Designing a minibinder against a Hymenobacter PRC-barrel protein

This site on a PRC-barrel domain-containing protein from Hymenobacter poses a problem of mixed chemistry. Exposed nonpolar side chains lie beside acids, an arginine and stretches of open loop backbone, so a binder has to cover a greasy surface without stranding the polar groups around it. All structures and outcomes here are computed, with changes in binding judged by how a structure predictor scores the interface and never by experiment.

Target sequence: MEPVINLRRLRDLPDFEVADGYPDVRGWAVRGATGTALGTVSELLVDADAEQVRYLDAQLTGAPEPKRVLLPLHLAVLDAEARSVFIPSLTDAAVVAYPIYAEELLTPAYAAAMRQALGEAL

Starting binder, 85 residues: QSLAEEEAEFARLPPEEQLRRHRRFLMRMFRRGVRQFLPMRRKNRRRRGRRDPGEGPLSEEELEGLIPIIEIIQLIEETDAALAQ

A model of the two together, with the target as the first chain:
């Protein structure tokens, strides 16, 4: 399977910015199904051809050890007043099962594990 | 100040109060915080192109964006069921 989307970190794309009227959510809290803060967004992963953010690179800190993950934006609700990214499918079980993101590329294996942890809709 | 301290403070609340606060949070997410698109902009380029979905019928991506709203509704129903106990 060849990658379909060429994901880039926003910090590596100096000619790109979040469009006017939309929040740059780096530094925002990540909240799961219970509403509890689980971590922080550290980077945006962008499909530069579509000019869209696709994934959030986040550091989850609610488990015994920190866990770096990719979170799909299309499953999130953005709350500017609380500076929070809410992912209702991110249950406590999903956090435990969530694959650790260690590469700069979204592999088919990582994507499949992400779908399993979140149920579906990836 | 820390995420762990916030969680500990919430956990000390009575169970019914935890559910009521969670319900208020879910309702706020349902009403106000719904935005799952973060468009990017190139410094010197227009956003409009051949694949601009605009005002037409909802794209597959836009329909997938409804999934978190449906999940919020389900969480509200679960919370209400717990409060009715």
């Amino acid at each position: 399977m060849e990658p379909v989307i060429n994901l880039r970190r926003l910090r590596d794309l100096p000619d790109f910015e979040v469009a006017d009227g939309y929040p740059d959510v780096r530094g925002w809290a990540v909240r799961g199904a219970t509403g509890t803060a689980l971590g922080t967004v550290s980077e945006l992963l962008v499909d530069a051809d579509a000019e869209q953010v696709r994934y959030l690179d986040a550091q989850l800190t609610g488990a015994p050890e920190p866990k770096r993950v990719l979170l799909p934006l299309h499953l999130a609700v953005l709350d500017a007043e609380a500076r929070s990214v809410f992912i209702p499918s991110l249950t406590d079980a999903a956090v435990v099962a969530y694959p650790i993101y260690a590469e700069e590329l979204l592999t088919p294996a990582y994507a499949a594990a992400m779908r399993q942890a979140l149920g579906e809709a990836l | 100040q820390s995420l762990a301290e916030e969680e500990a403070e919430f956990a000390r609340l009575p169970p019914e109060e935890q559910l009521r606060r969670h319900r208020r949070f879910l309702m706020r997410m349902f009403r106000r915080g719904v935005r799952q698109f973060l468009p990017m902009r190139r410094k010197n380029r227009r956003r409009r192109g051949r694949r601009d979905p605009g005002e037409g019928p909802l794209s597959e991506e836009e329909l997938e964006g409804l999934i978190p709203i449906i999940e919020i509704i389900q969480l509200i129903e679960e919370t209400d069921a717990a409060l009715a106990q």

In the starting model, binder helices 2 and 3 cover the target's F86 and P88, while the binder's E6, R28 and R32 pair with the target's R31, D79 and E81, respectively. Binder residues 38 to 43 run along another part of the target, around D15 to A19 and E51 to V53. Each candidate is made from the current lead and compared with it.

1. I67R leaves the score essentially unchanged, so the starting design remains the current lead. The isoleucine, on helix 3, rests against the target's L75. Arginine keeps that contact, presumably through its aliphatic stem, and also reaches the target's E120 to no evident benefit.

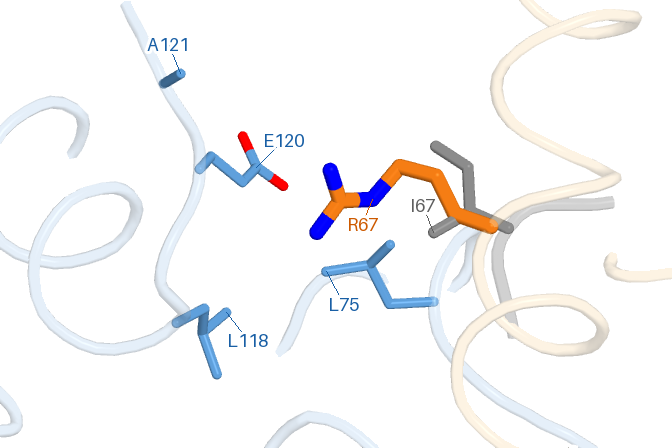
I67R near target L75, L118, E120 and A121, with the old side chain gray, the new one orange and target residues blue. Here and below, any dashes link polar atoms that lie close in one sampled model; a bond that most other predictions lack is treated as absent in the text.

2. R28Y is predicted to be damaging and is dropped. The arginine on helix 2 forms a salt bridge with the target's D79, which a neutral, rigid tyrosine cannot reproduce. Either the lost charge or the added ring could be responsible, but the mutant is too uncertainly placed to tell.

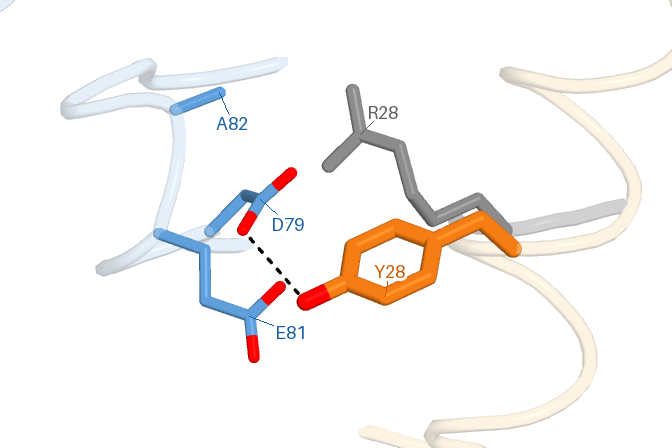
R28Y beside target D79, E81 and A82.

3. R12G is predicted to be tolerated, but brings no gain and is not kept. Neither residue has a lasting contact with the target from this position on helix 1. Glycine usually destabilizes a helix, although no such cost shows here.

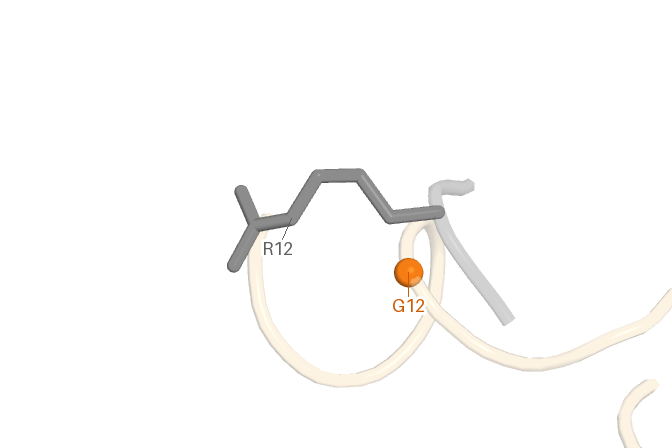
R12G, with no target residue close enough to be drawn.

4. With V34I, the candidate is about level with the current lead, which stays. The valine on helix 2 only grazes the target's V77, and isoleucine, despite its extra carbon, finds no consistent partner.

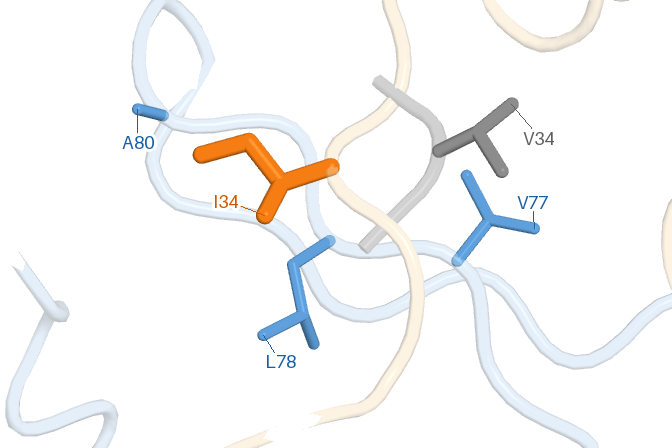
V34I near target V77, L78 and A80.

5. R42Q is expected to leave affinity much as it is, and is set aside. Both side chains lie against the target's F16 from helix 2, which suggests that this contact has no need of a positive charge.

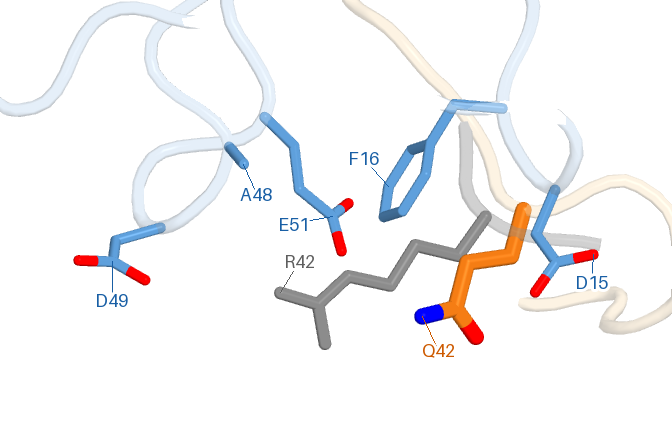
R42Q with target D15, F16, A48, D49 and E51.

6. E71R is superior by the score and becomes the current lead. The glutamate on helix 3 touches the target's P88 and S89, whereas arginine keeps only P88. Elsewhere, the binder's E7 gains a salt bridge to the target's R31, and the binder's L3 and F25 lose touch with the target's A37 and G35, respectively. A carboxylate is costly to desolvate against a proline ring, so its removal may be what helps.

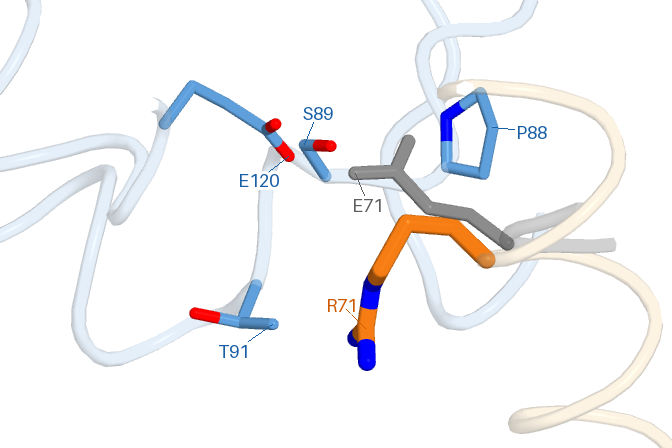
E71R among target P88, S89, T91 and E120.

7. I69L/Q74R is expected to enhance affinity greatly, and both mutations are carried forward. Neither helix 3 position holds a contact with the target before or after, but the binder shifts on the site. Its Q36 now hydrogen bonds to the backbone of target A76 and L78, and its F25 regains target G35. The salt bridges from binder E7 to target R31 and from binder R28 to target D79 disappear, as does a contact between binder M29 and target V77. The benefit is probably indirect, through the new seating, and cannot be assigned to either mutation alone.

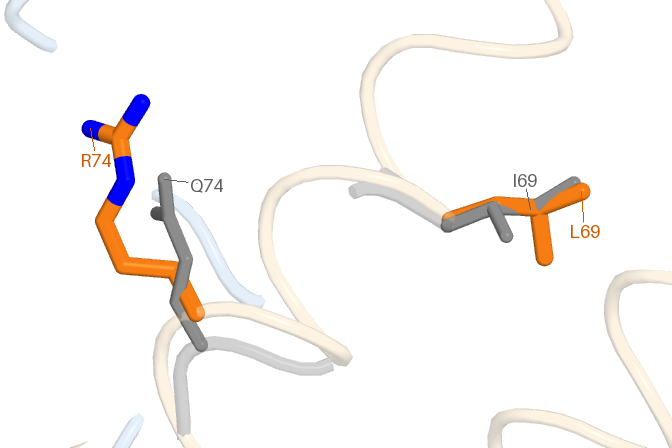
I69L/Q74R, with no target residue near enough to be shown.

8. I72W is far inferior by the score and is discarded. The isoleucine on helix 3 fits against both F86 and P88 of the target, in the middle of the nonpolar patch. Tryptophan gives no reliable model of the complex. Since it is also hydrophobic, the likely trouble is that the indole is too large for the space.

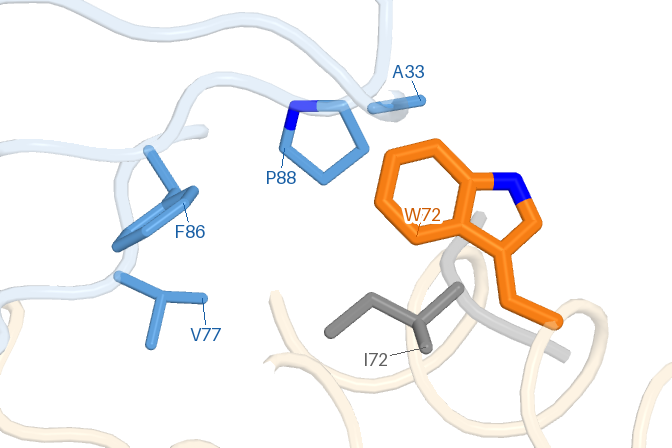
I72W facing target A33, V77, F86 and P88.

9. P39F is predicted to be advantageous and joins the current lead. This helix 2 proline, which meets the target's A19 and Y22 in the starting model, has no stable contact by this stage. Phenylalanine settles against the target's G21. Glycine leaves its backbone open to a flat ring, which may explain the gain, although removing the proline could also relax the binder's own backbone.

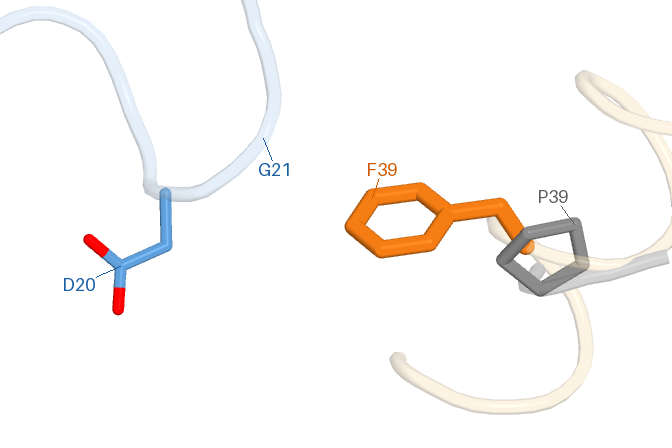
P39F next to target D20 and G21.

10. E6D makes no appreciable difference to the score and is not adopted. The glutamate on helix 1 pairs with the target's R31, and aspartate, a methylene shorter, loses that link. The salt bridge apparently contributes little, as is common for ion pairs exposed to water.

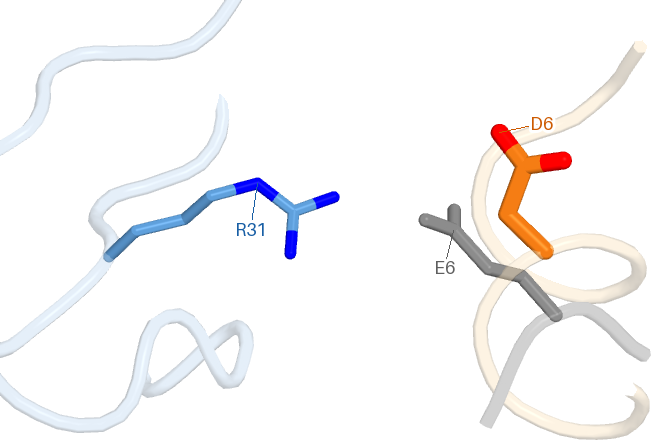
E6D opposite target R31.

11. The double mutation R32K/R71I is predicted to be tolerated, without displacing the current lead. On helix 2, lysine preserves the arginine's salt bridges to the target's D79 and E81. On helix 3, isoleucine stays against the target's P88 and trades L122 for S89. Each seems an adequate substitute, though opposing effects could cancel in a pair.

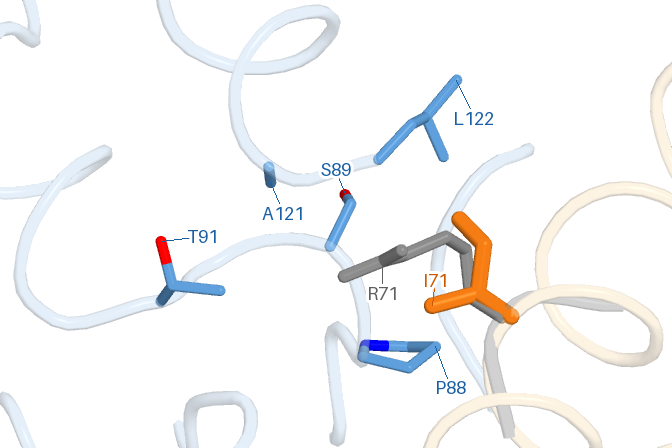
R71I with target P88, S89, T91, A121 and L122.

12. For I67A, predicted affinity is about the same, and the current lead stands. Alanine only brushes the target's L75, where isoleucine makes full contact, and the binder's R71 picks up the target's S89. With isoleucine, arginine and alanine all accepted, this helix 3 position looks peripheral.

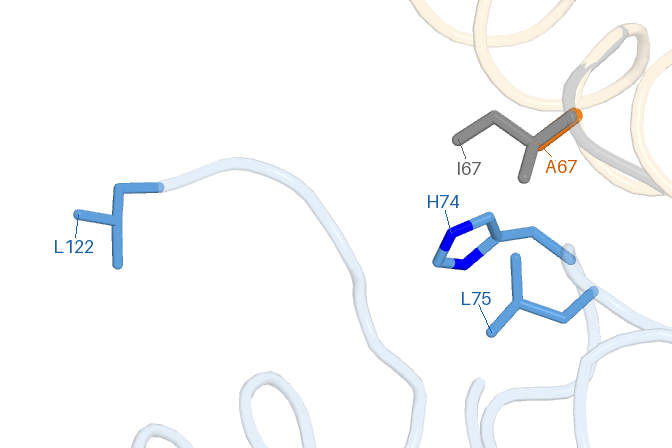
I67A near target H74, L75 and L122.

13. R71L is neutral by the score, so arginine stays. Like isoleucine, leucine keeps the target's P88 and exchanges L122 for S89. An uncharged residue therefore serves equally well here, supporting the idea that E71R helps mainly by removing the glutamate.

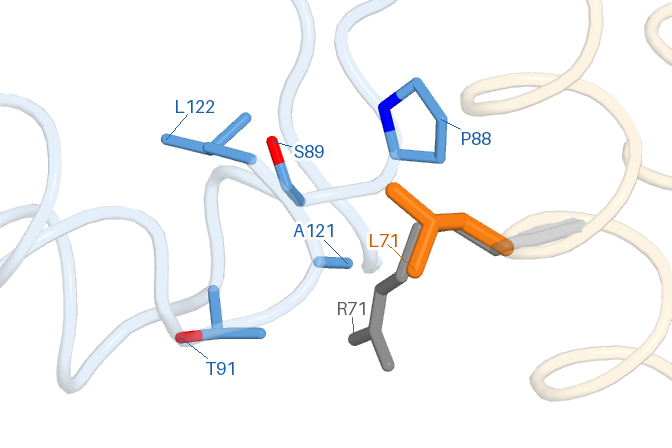
R71L beside target P88, S89, T91, A121 and L122.

14. E6Q is expected neither to enhance nor to reduce affinity, and is not retained. Glutamine has the length of glutamate without its charge, and it too lets go of the target's R31. Whether the bridge is broken by shortening or by neutralizing, it appears dispensable.

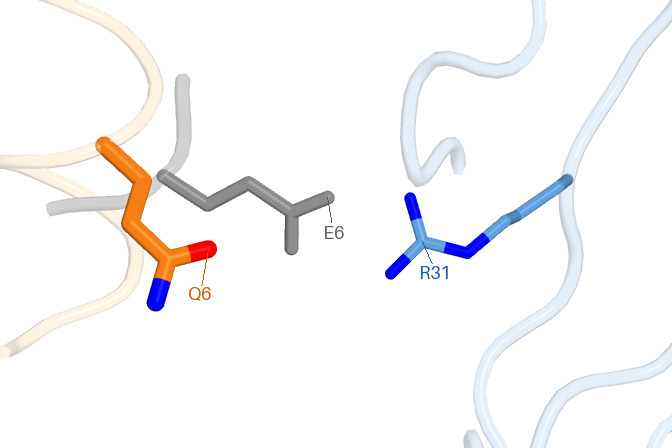
E6Q across from target R31.

15. K43M scores on a par with the current lead, which is unchanged. The lysine on helix 2 hydrogen bonds to the backbone of the target's D20, while methionine, with no side-chain donor, makes no persistent contact. That bond probably adds little over solvation by water.

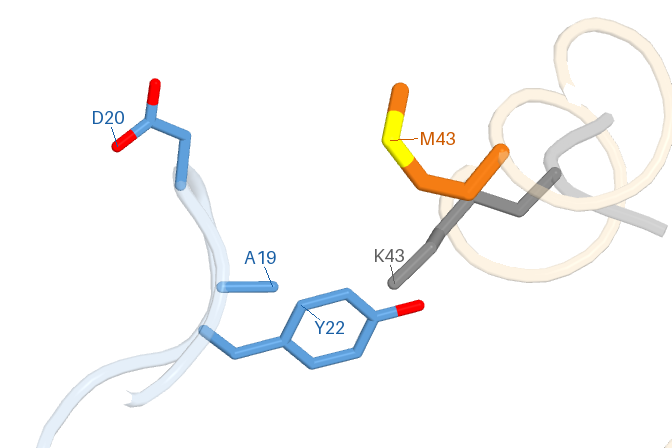
K43M near target A19, D20 and Y22.

16. E7A is predicted to be tolerated and is left out for want of a gain. In the current lead this helix 1 glutamate merely skims the target's T36 and A37, and alanine still skims T36, so there seems little to lose.

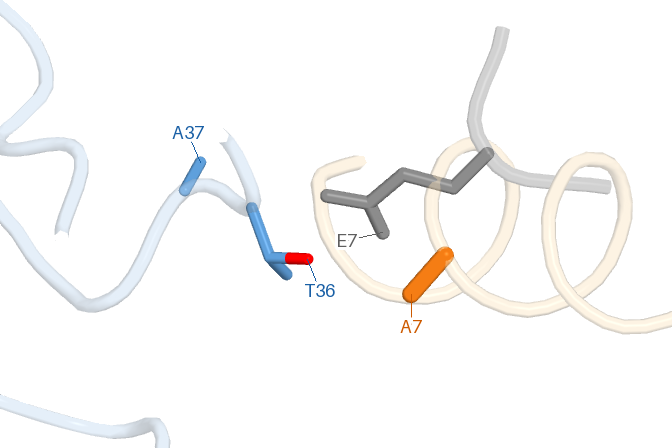
E7A alongside target T36 and A37.

17. R32H has little effect on predicted affinity and is not taken up. Histidine remains against the target's D79 but gives up the arginine's salt bridges to D79 and E81. Together with the lysine variant, this suggests that ion pairing is optional at this helix 2 position.

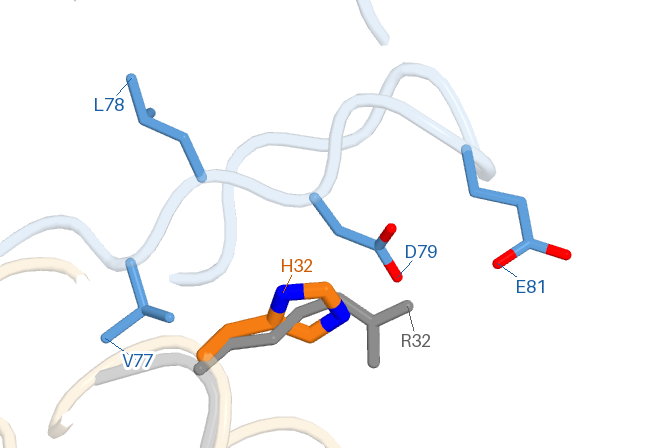
R32H with target V77, L78, D79 and E81.

The best design overall is candidate 9, which carries P39F/I69L/E71R/Q74R. It is far superior to the start by the score, and its interface is predicted with confidence.

Final binder: QSLAEEEAEFARLPPEEQLRRHRRFLMRMFRRGVRQFLFMRRKNRRRRGRRDPGEGPLSEEELEGLIPLIRIIRLIEETDAALAQ

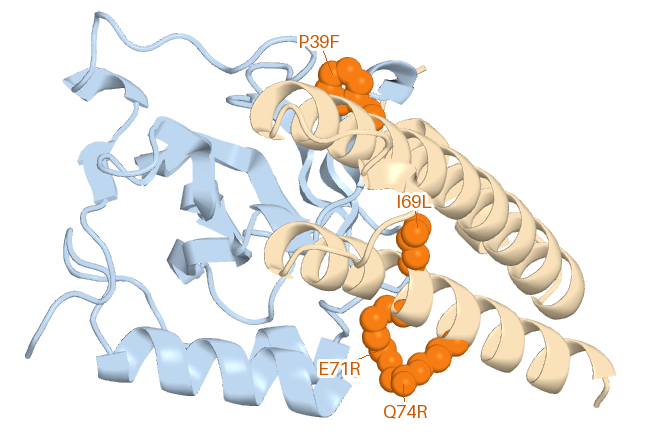
The whole final complex, with the target pale blue, the binder pale orange and the side chains that differ from the start as orange spheres.

What the predictions favor against this target is a closely fitted nonpolar cover for its F86 and P88. The binder supplies this with F25, L26 and M29 on helix 2 and P68, I72 and L75 on helix 3. Only position 72 is tested by mutation, and it suits a medium-sized aliphatic residue far better than tryptophan. The roles of the others are inferred from their modelled contacts.

Around that core, the favored designs engage the target's backbone. The binder's Q36 offers an amide to target A76 and L78, its H22 hydrogen bonds to target T34, and its F39 brings an aromatic ring to target G21. Binder position 71, beside target P88, accepts arginine or an aliphatic residue, while glutamate is less favorable. The binder's L69 and R74 are best kept together, since they bring the largest predicted gain without themselves gripping the target.

The polar rim is more forgiving. The salt bridges from binder positions 6 and 32 and the hydrogen bond from 43 can each be lost singly at little predicted cost, and positions 7 and 67 accept alanine. The choices that the predictions argue against are a bulky ring at binder position 72, glutamate at 71 and, at least in the starting pose, tyrosine at 28.